The starting design is a nanobody that lies against the strands of a bacterial Rieske domain-containing protein, using its framework as well as its CDR loops.

Target sequence: MTVRVRLAAVSDLPMGRGVLVQAEGHRIALFRIAESVYAIGDRCSHAEASLAEGEVFDHAVECPRHGSEFDIRTGIPGTLPATQPVARYDLEIVDGEVFTTLEPVIEEEQ

Starting nanobody: QWQLVESGGGLVQAGGSLRLSCTASGFTVSNADNAWYRQTAGNEREWVAFILTNGDTLYAKSVKGRFTISRDNAKNTVYLQMNSLKPEDTAVYYCATLYFDRKRLIATHYWGQGTPVTVSS

Backbone model:
């Protein structure tokens, strides 16, 4: 069953820091880059640290426990020690409001 | 304990009106963004209206001009006034709240249990 859930207003999202959204048992890290918003699963796949708390550089977030970088657009790790992706969530922005259907997608390497 | 309890649903003829209520306990509705969603059988739950903490409102295209969301802070209650009802408005209506803790940068979404509305021709 698909639910369109509002996660945030874009204007409420800080630059350079993530926001953790808890909805329907999902833990989603939101990241704002200018007027774009990205969503990935909040649990670092290597360590159970919160990615929403990590430092954001370009389109990557650094896990605060072990320093692995994840692409915030795809959830794919870009540096060791993490080797497994986190989910991404597709977003829709309507009049500055961020929505998702809460359908996680695991991007796979080719 | 945080709760949202909807009421005011029922059977109404097309062209009629209903007012839905959503009363919160455990938190203050004026400190959160509030919403109404609806769901028909076998379909996805879709948003209908939002009222933000600053009082701004947003409506789905299908209900704009017919539905009004409002808040009564003294009663800790959110309303949906539904006018000019159509059979396609038949659904279970859910109250929802998005509470954002700006100091922790954590948002949490809550649902009510729903109140059914049936609009007959």
């Amino acid at each position: 069953m698909t639910v369109r859930v509002r996660l945030a207003a874009v204007s409420d999202l800080p630059m350079g820091r993530g926001v953790l959204v808890q909805a329907e048992g999902h833990r989603i890290a939101l990241f704002r880059i200018a007027e774009s918003v990205y969503a990935i699963g909040d649990r670092c796949s290597h360590a159970e640290a919160s990615l929403a708390e990590g430092e954001v550089f370009d389109h990557a977030v650094e896990c605060p426990r072990h320093g692995s970088e994840f692409d915030i657009r795809t959830g794919i790790p870009g540096t060791l020690p993490a080797t497994q992706p986190v989910a991404r969530y597709d977003l829709e922005i309507v009049d500055g409001e961020v929505f998702t259907t809460l359908e996680p997608v695991i991007e796979e390497e080719q | 304990q945080w709760q949202l309890v909807e009421s005011g649903g029922g059977l109404v003829q097309a062209g009629g009106s209903l007012r839905l209520s959503c009363t919160a306990s455990g938190f203050t509705v004026s400190n959160a963004d509030n919403a109404w969603y609806r769901q028909t059988a076998g379909n996805e739950r879709e948003w209908v209206a939002f009222i933000l903490t600053n009082g701004d409102t947003l409506y789905a295209k299908s209900v704009k001009g017919r539905f009004t969301i409002s808040r009564d802070n003294a009663k800790n209650t959110v309303y949906l006034q539904m006018n000019s009802l159509k059979p396609e408005d038949t659904a279970v209506y859910y109250c929802a709240t998005l509470y954002f803790d700006r100091k922790r940068l954590i948002a949490t979404h809550y649902w009510g249990q729903g109140t059914p509305v049936t609009v007959s021709s």

Numbering runs sequentially along each chain, not by an antibody scheme. The binder's CDR3 pairs backbone to backbone with target Leu20 and Gln22, while its framework follows the target's first strand. Binder Asp33, Phe50 and Leu98 surround target Arg6. All structures and binding outcomes here come from computation rather than measurement. Each mutant is made from, and compared with, the running best.

Could p.Leu58Val boost binding, given that binder Leu58 in CDR2 only grazes target Asp95 and Glu97?

Prediction: No, binding likely stays level. Valine makes no lasting target contact, suggesting that leucine's light touch contributes little. The starting design remains the running best.

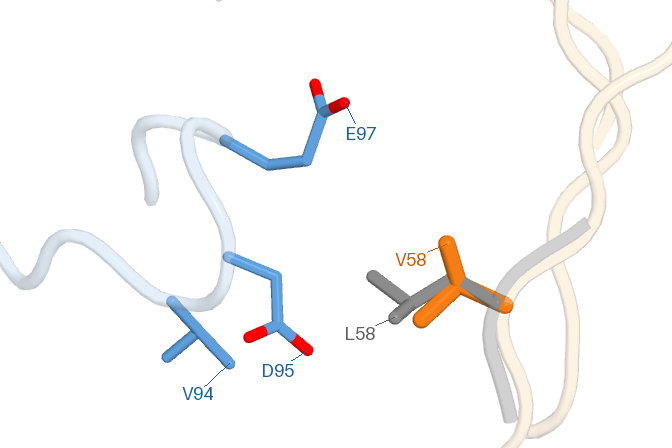
The p.Leu58Val swap near target Asp95 and Glu97, with the old side chain gray, the new one orange and target residues blue. Here and below, any dashes link polar atoms that lie close in one sampled model; only those that persist from model to model count as bonds in the text.

Is the mutant combining p.Phe50Tyr, p.Leu98Lys and p.Leu105Ile a stronger binder? In CDR2, Phe50 rests on target Arg6 and Phe99. In CDR3, Leu98 touches target Arg6 and Leu7, and Leu105 touches target Pro14, Arg17 and Val19.

Prediction: No, much weaker. No reliable bound arrangement emerges, and this mutant alone cannot separate the three effects.

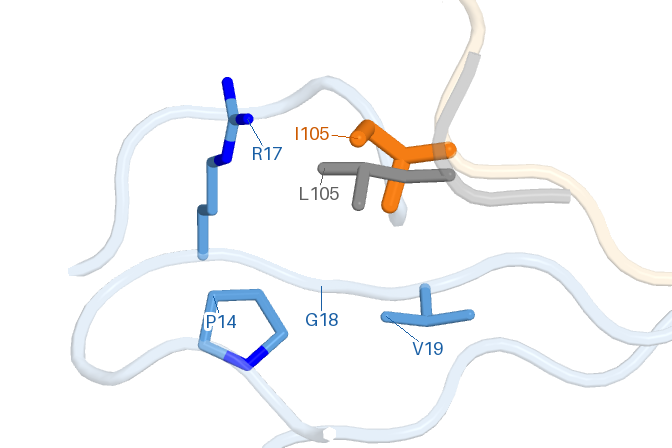
The p.Leu105Ile swap beside target Pro14, Arg17 and Val19.

Is p.Leu98Ile worth synthesizing for tighter binding? It changes only the binder leucine lying against target Arg6 and Leu7.

Prediction: No, it probably binds far worse. Its placement is too uncertain to reveal new contacts. Isoleucine is as hydrophobic as leucine but branches nearer the backbone, so shape may be the problem.

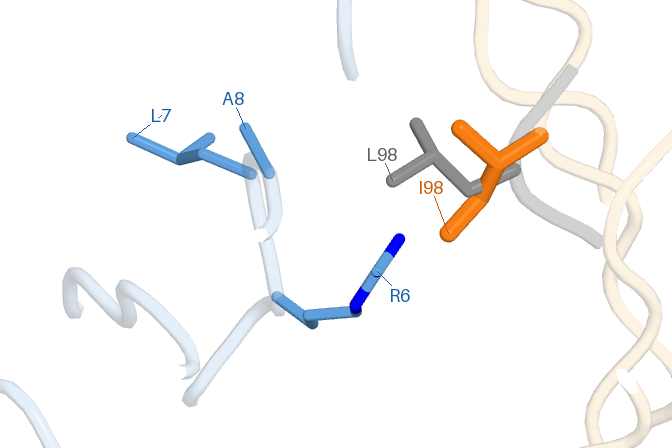
The p.Leu98Ile swap beside target Arg6, Leu7 and Ala8.

Is p.Leu105Asn going to bind worse? Binder Leu105 nestles among target Pro14, Arg17 and Val19, and shares a backbone hydrogen bond with target Leu20.

Prediction: Yes, far worse. The complex cannot be modelled with confidence. A polar amide is probably a poor substitute for leucine against the nonpolar surfaces of proline and valine.

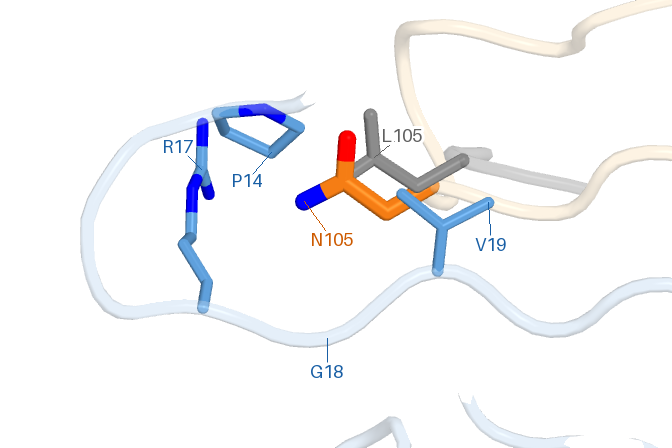
The p.Leu105Asn swap near target Pro14, Arg17 and Val19.

Are p.Asp33Ser, p.Leu98Trp and p.Leu105Phe together better, worse or equivalent? Binder Asp33 in CDR1 forms a salt bridge with target Arg6. The first leucine meets target Arg6 and Leu7, and the second covers the patch around target Val19.

Prediction: A much worse binder. It finds no dependable position on the target. Serine gives up the charge and both aromatic rings add bulk, but any of these changes could be responsible.

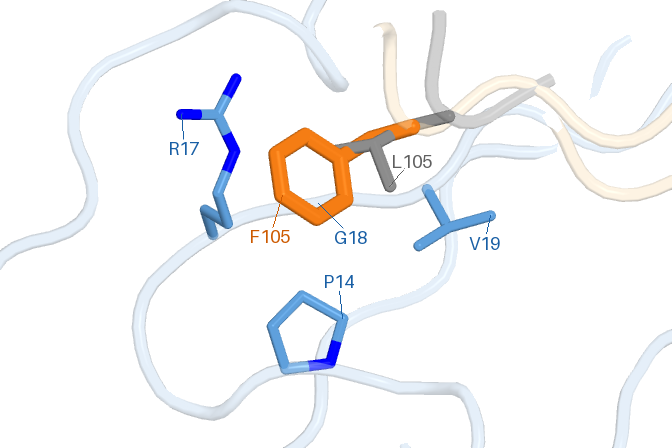
The p.Leu105Phe swap beside target Pro14, Arg17 and Val19.

Gain, loss or no change from p.Leu98Tyr, which puts a ring where the binder's leucine meets target Arg6 and Leu7?

Prediction: Loss, though a smaller one than with isoleucine. The new contacts are uncertain, but tyrosine may be too large for this space.

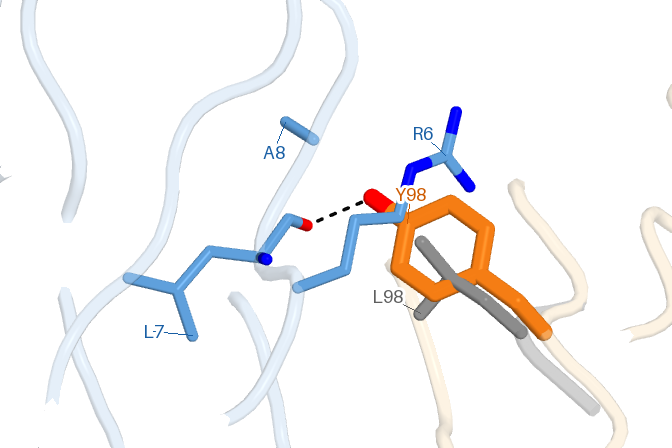
The p.Leu98Tyr swap near target Arg6, Leu7 and Ala8.

Could p.Leu52Phe boost binding? Binder Leu52 in CDR2 only just reaches target Arg6 and Glu97.

Prediction: Yes, it likely boosts binding. Phenylalanine settles against both residues, its broad ring probably filling space that leucine leaves open. This mutant becomes the running best.

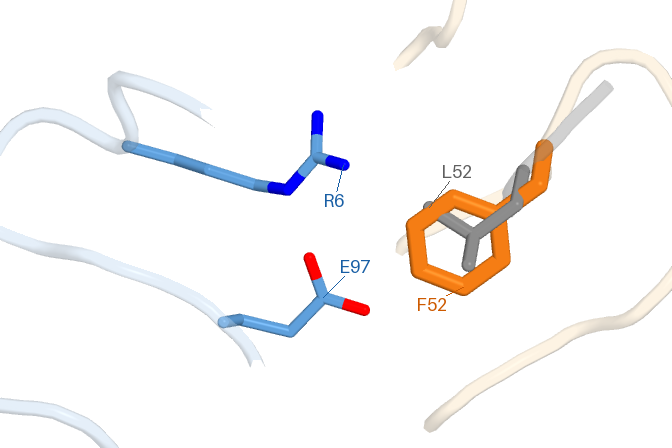
The p.Leu52Phe swap beside target Arg6 and Glu97.

Is the p.His109Asp mutant a stronger binder? In CDR3, His109 lies against target Val5 and Ala23 and pairs its backbone with that of target Gln22.

Prediction: No, it is far weaker. There is no trustworthy model of its contacts. Lost ring packing or repulsion from target Glu24 might contribute, at least in this sequence background.

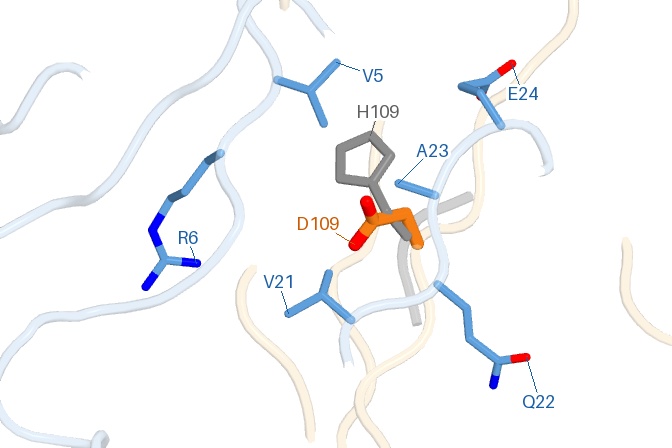
The p.His109Asp mutant laid onto the earlier design's pose, near target Val5, Gln22, Ala23 and Glu24.

Is p.Asp56Arg worth making if the goal is tighter binding? Binder Asp56 in CDR2 has no persistent contact with the target.

Prediction: Yes, likely worth it. Arginine forms a salt bridge with target Glu97, and a long, positive side chain plausibly suits this acidic spot better than a short, negative one. Binder Asp33 also regains packing against target Arg6, and binder Tyr37 adds a hydrogen bond to the backbone of target Arg4. The swap joins Phe52 in the running best.

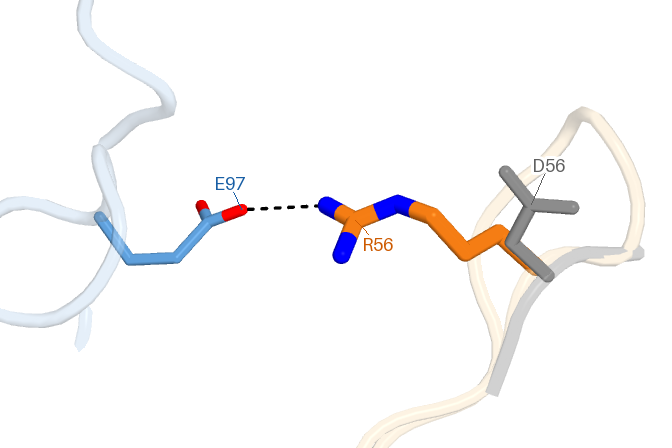
The p.Asp56Arg swap beside target Glu97.

Will the combination of p.Asn31Thr, p.Thr57Ile and p.His109Asp bind worse? Neither Asn31 in CDR1 nor Thr57 in CDR2 touches the target consistently, whereas binder His109 contacts target Val5, Gln22 and Ala23.

Prediction: No, better, and all three swaps are carried forward. Binder Asp109 keeps the backbone bond to target Gln22 and the packing against Ala23. It adds a hydrogen bond to the backbone of target Glu24, although the two negative charges sit close together. Binder Thr31 and Ile57 make no lasting target contact.

In the binder's framework, Tyr37 trades its bond to target Arg4 for packing against target Val5, while Arg45 regains a backbone bond with target Arg4 and Glu46 settles against that same residue. Because p.His109Asp alone fares badly on an earlier design, its effect seems to depend on context. The contacts do not explain the reversal, and no single swap can take the credit.

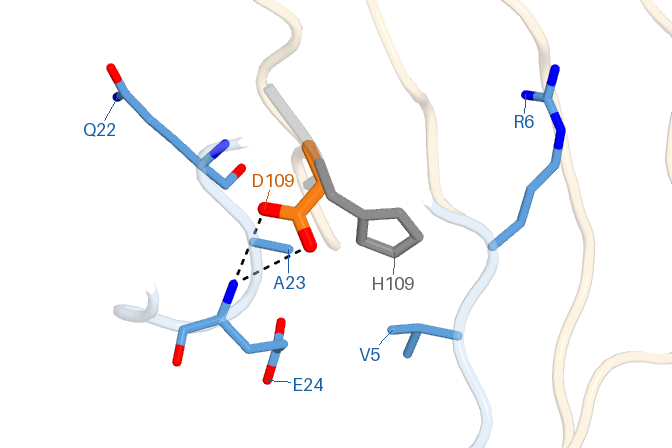
The p.His109Asp swap beside target Val5, Gln22, Ala23 and Glu24.

Is p.Leu98Asp better, worse or equivalent? It puts an acid where the binder's leucine touches target Arg6 and Leu7.

Prediction: Equivalent, so leucine stays. Aspartate makes a salt bridge with target Arg6, but leucine's packing disappears. Binder Asp33 and Phe52 also stop packing against that arginine, and binder Glu44 loses a hydrogen bond to target Thr2. The gain and losses may cancel. Aspartate is compact and branches at the same point as leucine, perhaps explaining why it is tolerated when isoleucine and tyrosine are not.

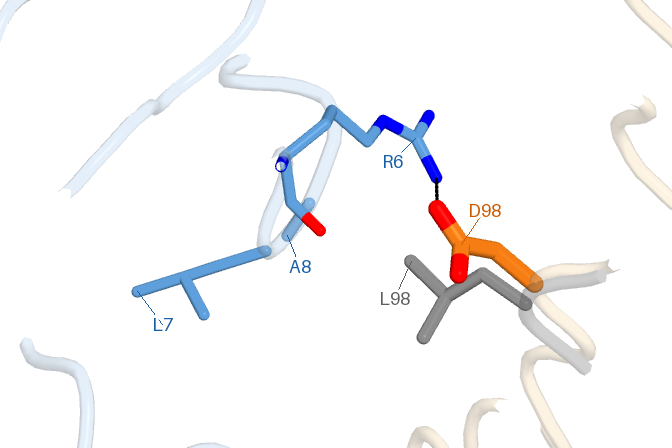
The p.Leu98Asp swap near target Arg6, Leu7 and Ala8.

Gain, loss or no change from p.Phe50Glu, p.Phe100His and p.Leu105Trp? Binder Phe50 touches target Arg6 and Phe99, Phe100 in CDR3 touches target Asp12 and Val19, and binder Leu105 covers target Pro14, Arg17 and Val19.

Prediction: A large loss. No convincing complex forms in the model. Two nonpolar side chains become polar and a third grows much larger, which may spoil the packing at any of the three sites.

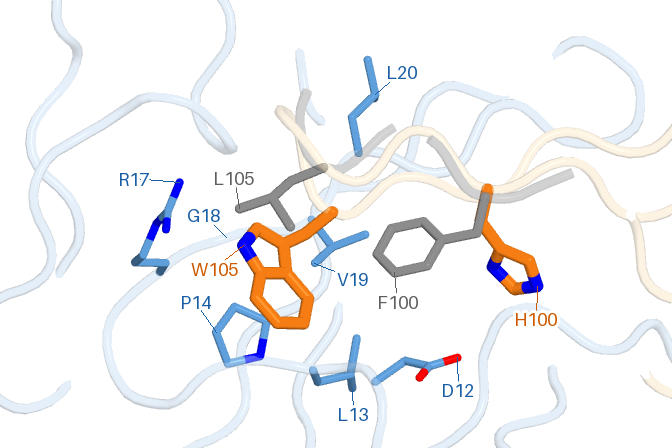
The p.Leu105Trp and p.Phe100His swaps laid onto the earlier design's pose, near target Asp12, Pro14, Arg17 and Val19.

Could p.Leu58Arg boost binding, now that binder Leu58 rests against target Asp95?

Prediction: No, it likely reduces binding sharply. The mutant cannot be placed reliably, so contacts offer no explanation. Nearby acids, here target Asp95 and Glu97, do not guarantee that an arginine helps.

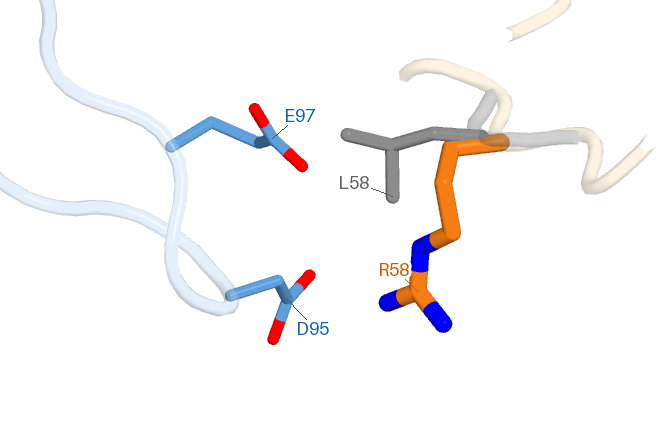
The p.Leu58Arg mutant laid onto the earlier design's pose, near target Asp95 and Glu97.

Does p.Phe50Tyr alone make a stronger binder? It adds a hydroxyl to the binder ring lying against target Arg6 and Phe99.

Prediction: No, a much weaker one. Its bound geometry is unresolved, but the hydroxyl may crowd a snug site or be buried without a hydrogen-bond partner.

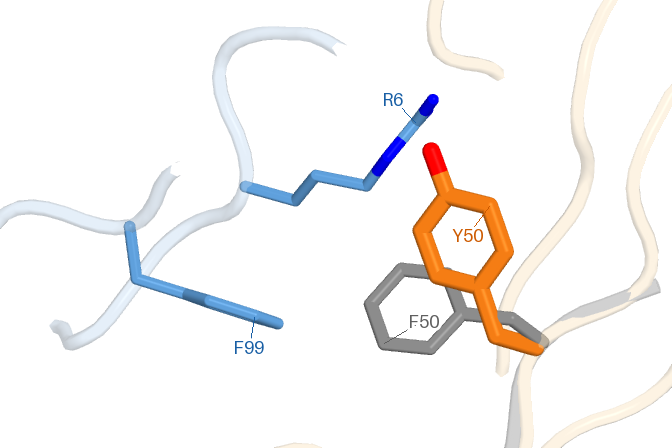
The p.Phe50Tyr mutant laid onto the earlier design's pose, beside target Arg6 and Phe99.

Is a mutant with p.Phe50Asp, p.Ala107Thr and p.Asp109Glu worth synthesizing? Binder Phe50 meets target Arg6 and Phe99. In CDR3, Ala107 touches target Val21 and pairs with the backbone of target Leu20 and Gln22, while binder Asp109 contacts target Gln22 through Glu24.

Prediction: No, it probably binds far worse. Its contacts cannot be assigned with confidence. Removing the ring or crowding the paired strands could each be costly.

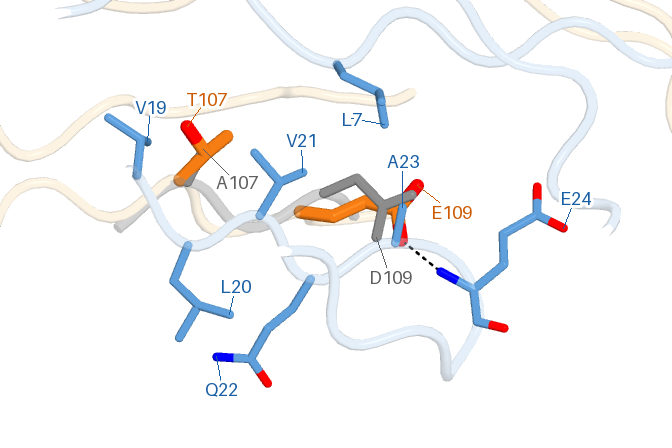
The p.Ala107Thr and p.Asp109Glu swaps along target Leu20 through Glu24.

Is p.Phe52Ile going to bind worse? Binder Phe52 lies against target Arg6 and Glu97.

Prediction: Yes, far worse. Isoleucine merely brushes both residues, as leucine does, supporting the idea that the ring's reach matters. Binder Leu58 gains contact with target Glu97, but binder Asp33 loses packing against target Arg6, and binder Glu46 loses its packing and salt bridge with target Arg4.

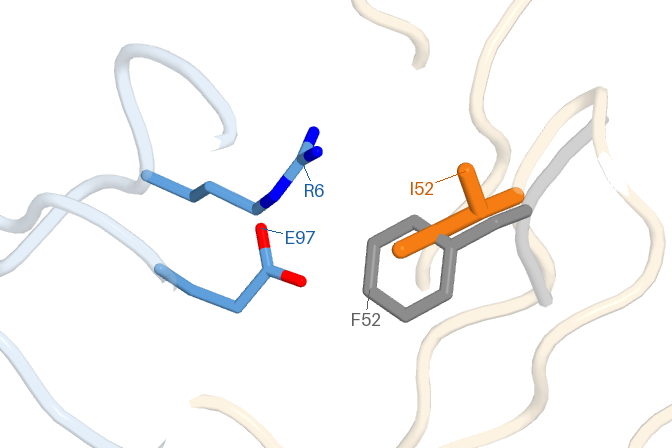
The p.Phe52Ile swap beside target Arg6 and Glu97.

The best design overall carries p.Asn31Thr, p.Leu52Phe, p.Asp56Arg, p.Thr57Ile and p.His109Asp, and is predicted to bind far better than the start, with a confidently modelled interface.

Final nanobody: QWQLVESGGGLVQAGGSLRLSCTASGFTVSTADNAWYRQTAGNEREWVAFIFTNGRILYAKSVKGRFTISRDNAKNTVYLQMNSLKPEDTAVYYCATLYFDRKRLIATDYWGQGTPVTVSS

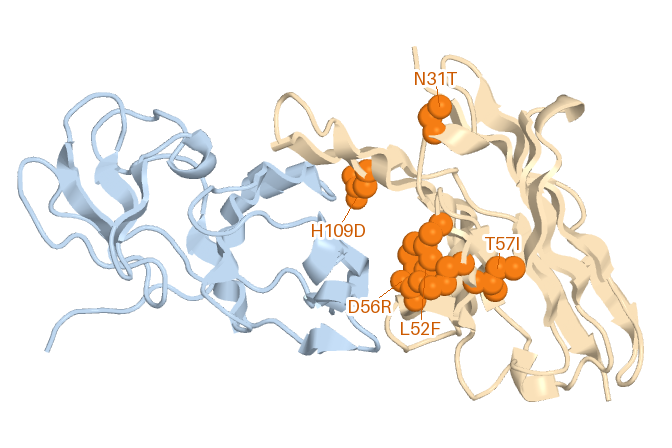
The whole final complex, with the target pale blue, the binder pale orange and side chains that differ from the start as orange spheres.

The predictions favor a binder that surrounds target Arg6 with an acid at position 33, phenylalanines at 50 and 52, and leucine at 98, where aspartate does about as well. They favor arginine at 56 to reach target Glu97. In CDR3, the favored design keeps nonpolar Phe100 and Leu105 against target Val19, Arg102 paired with target Asp12, and backbone bonds from positions 105, 107 and 109. Framework Tyr37, Arg45, Trp47 and Trp111 extend the interface.

The predictions disfavor tyrosine at binder position 50, isoleucine at 52, arginine at 58, isoleucine or tyrosine at 98, and asparagine at 105. They support aspartate at 109 only in the company of the other retained swaps.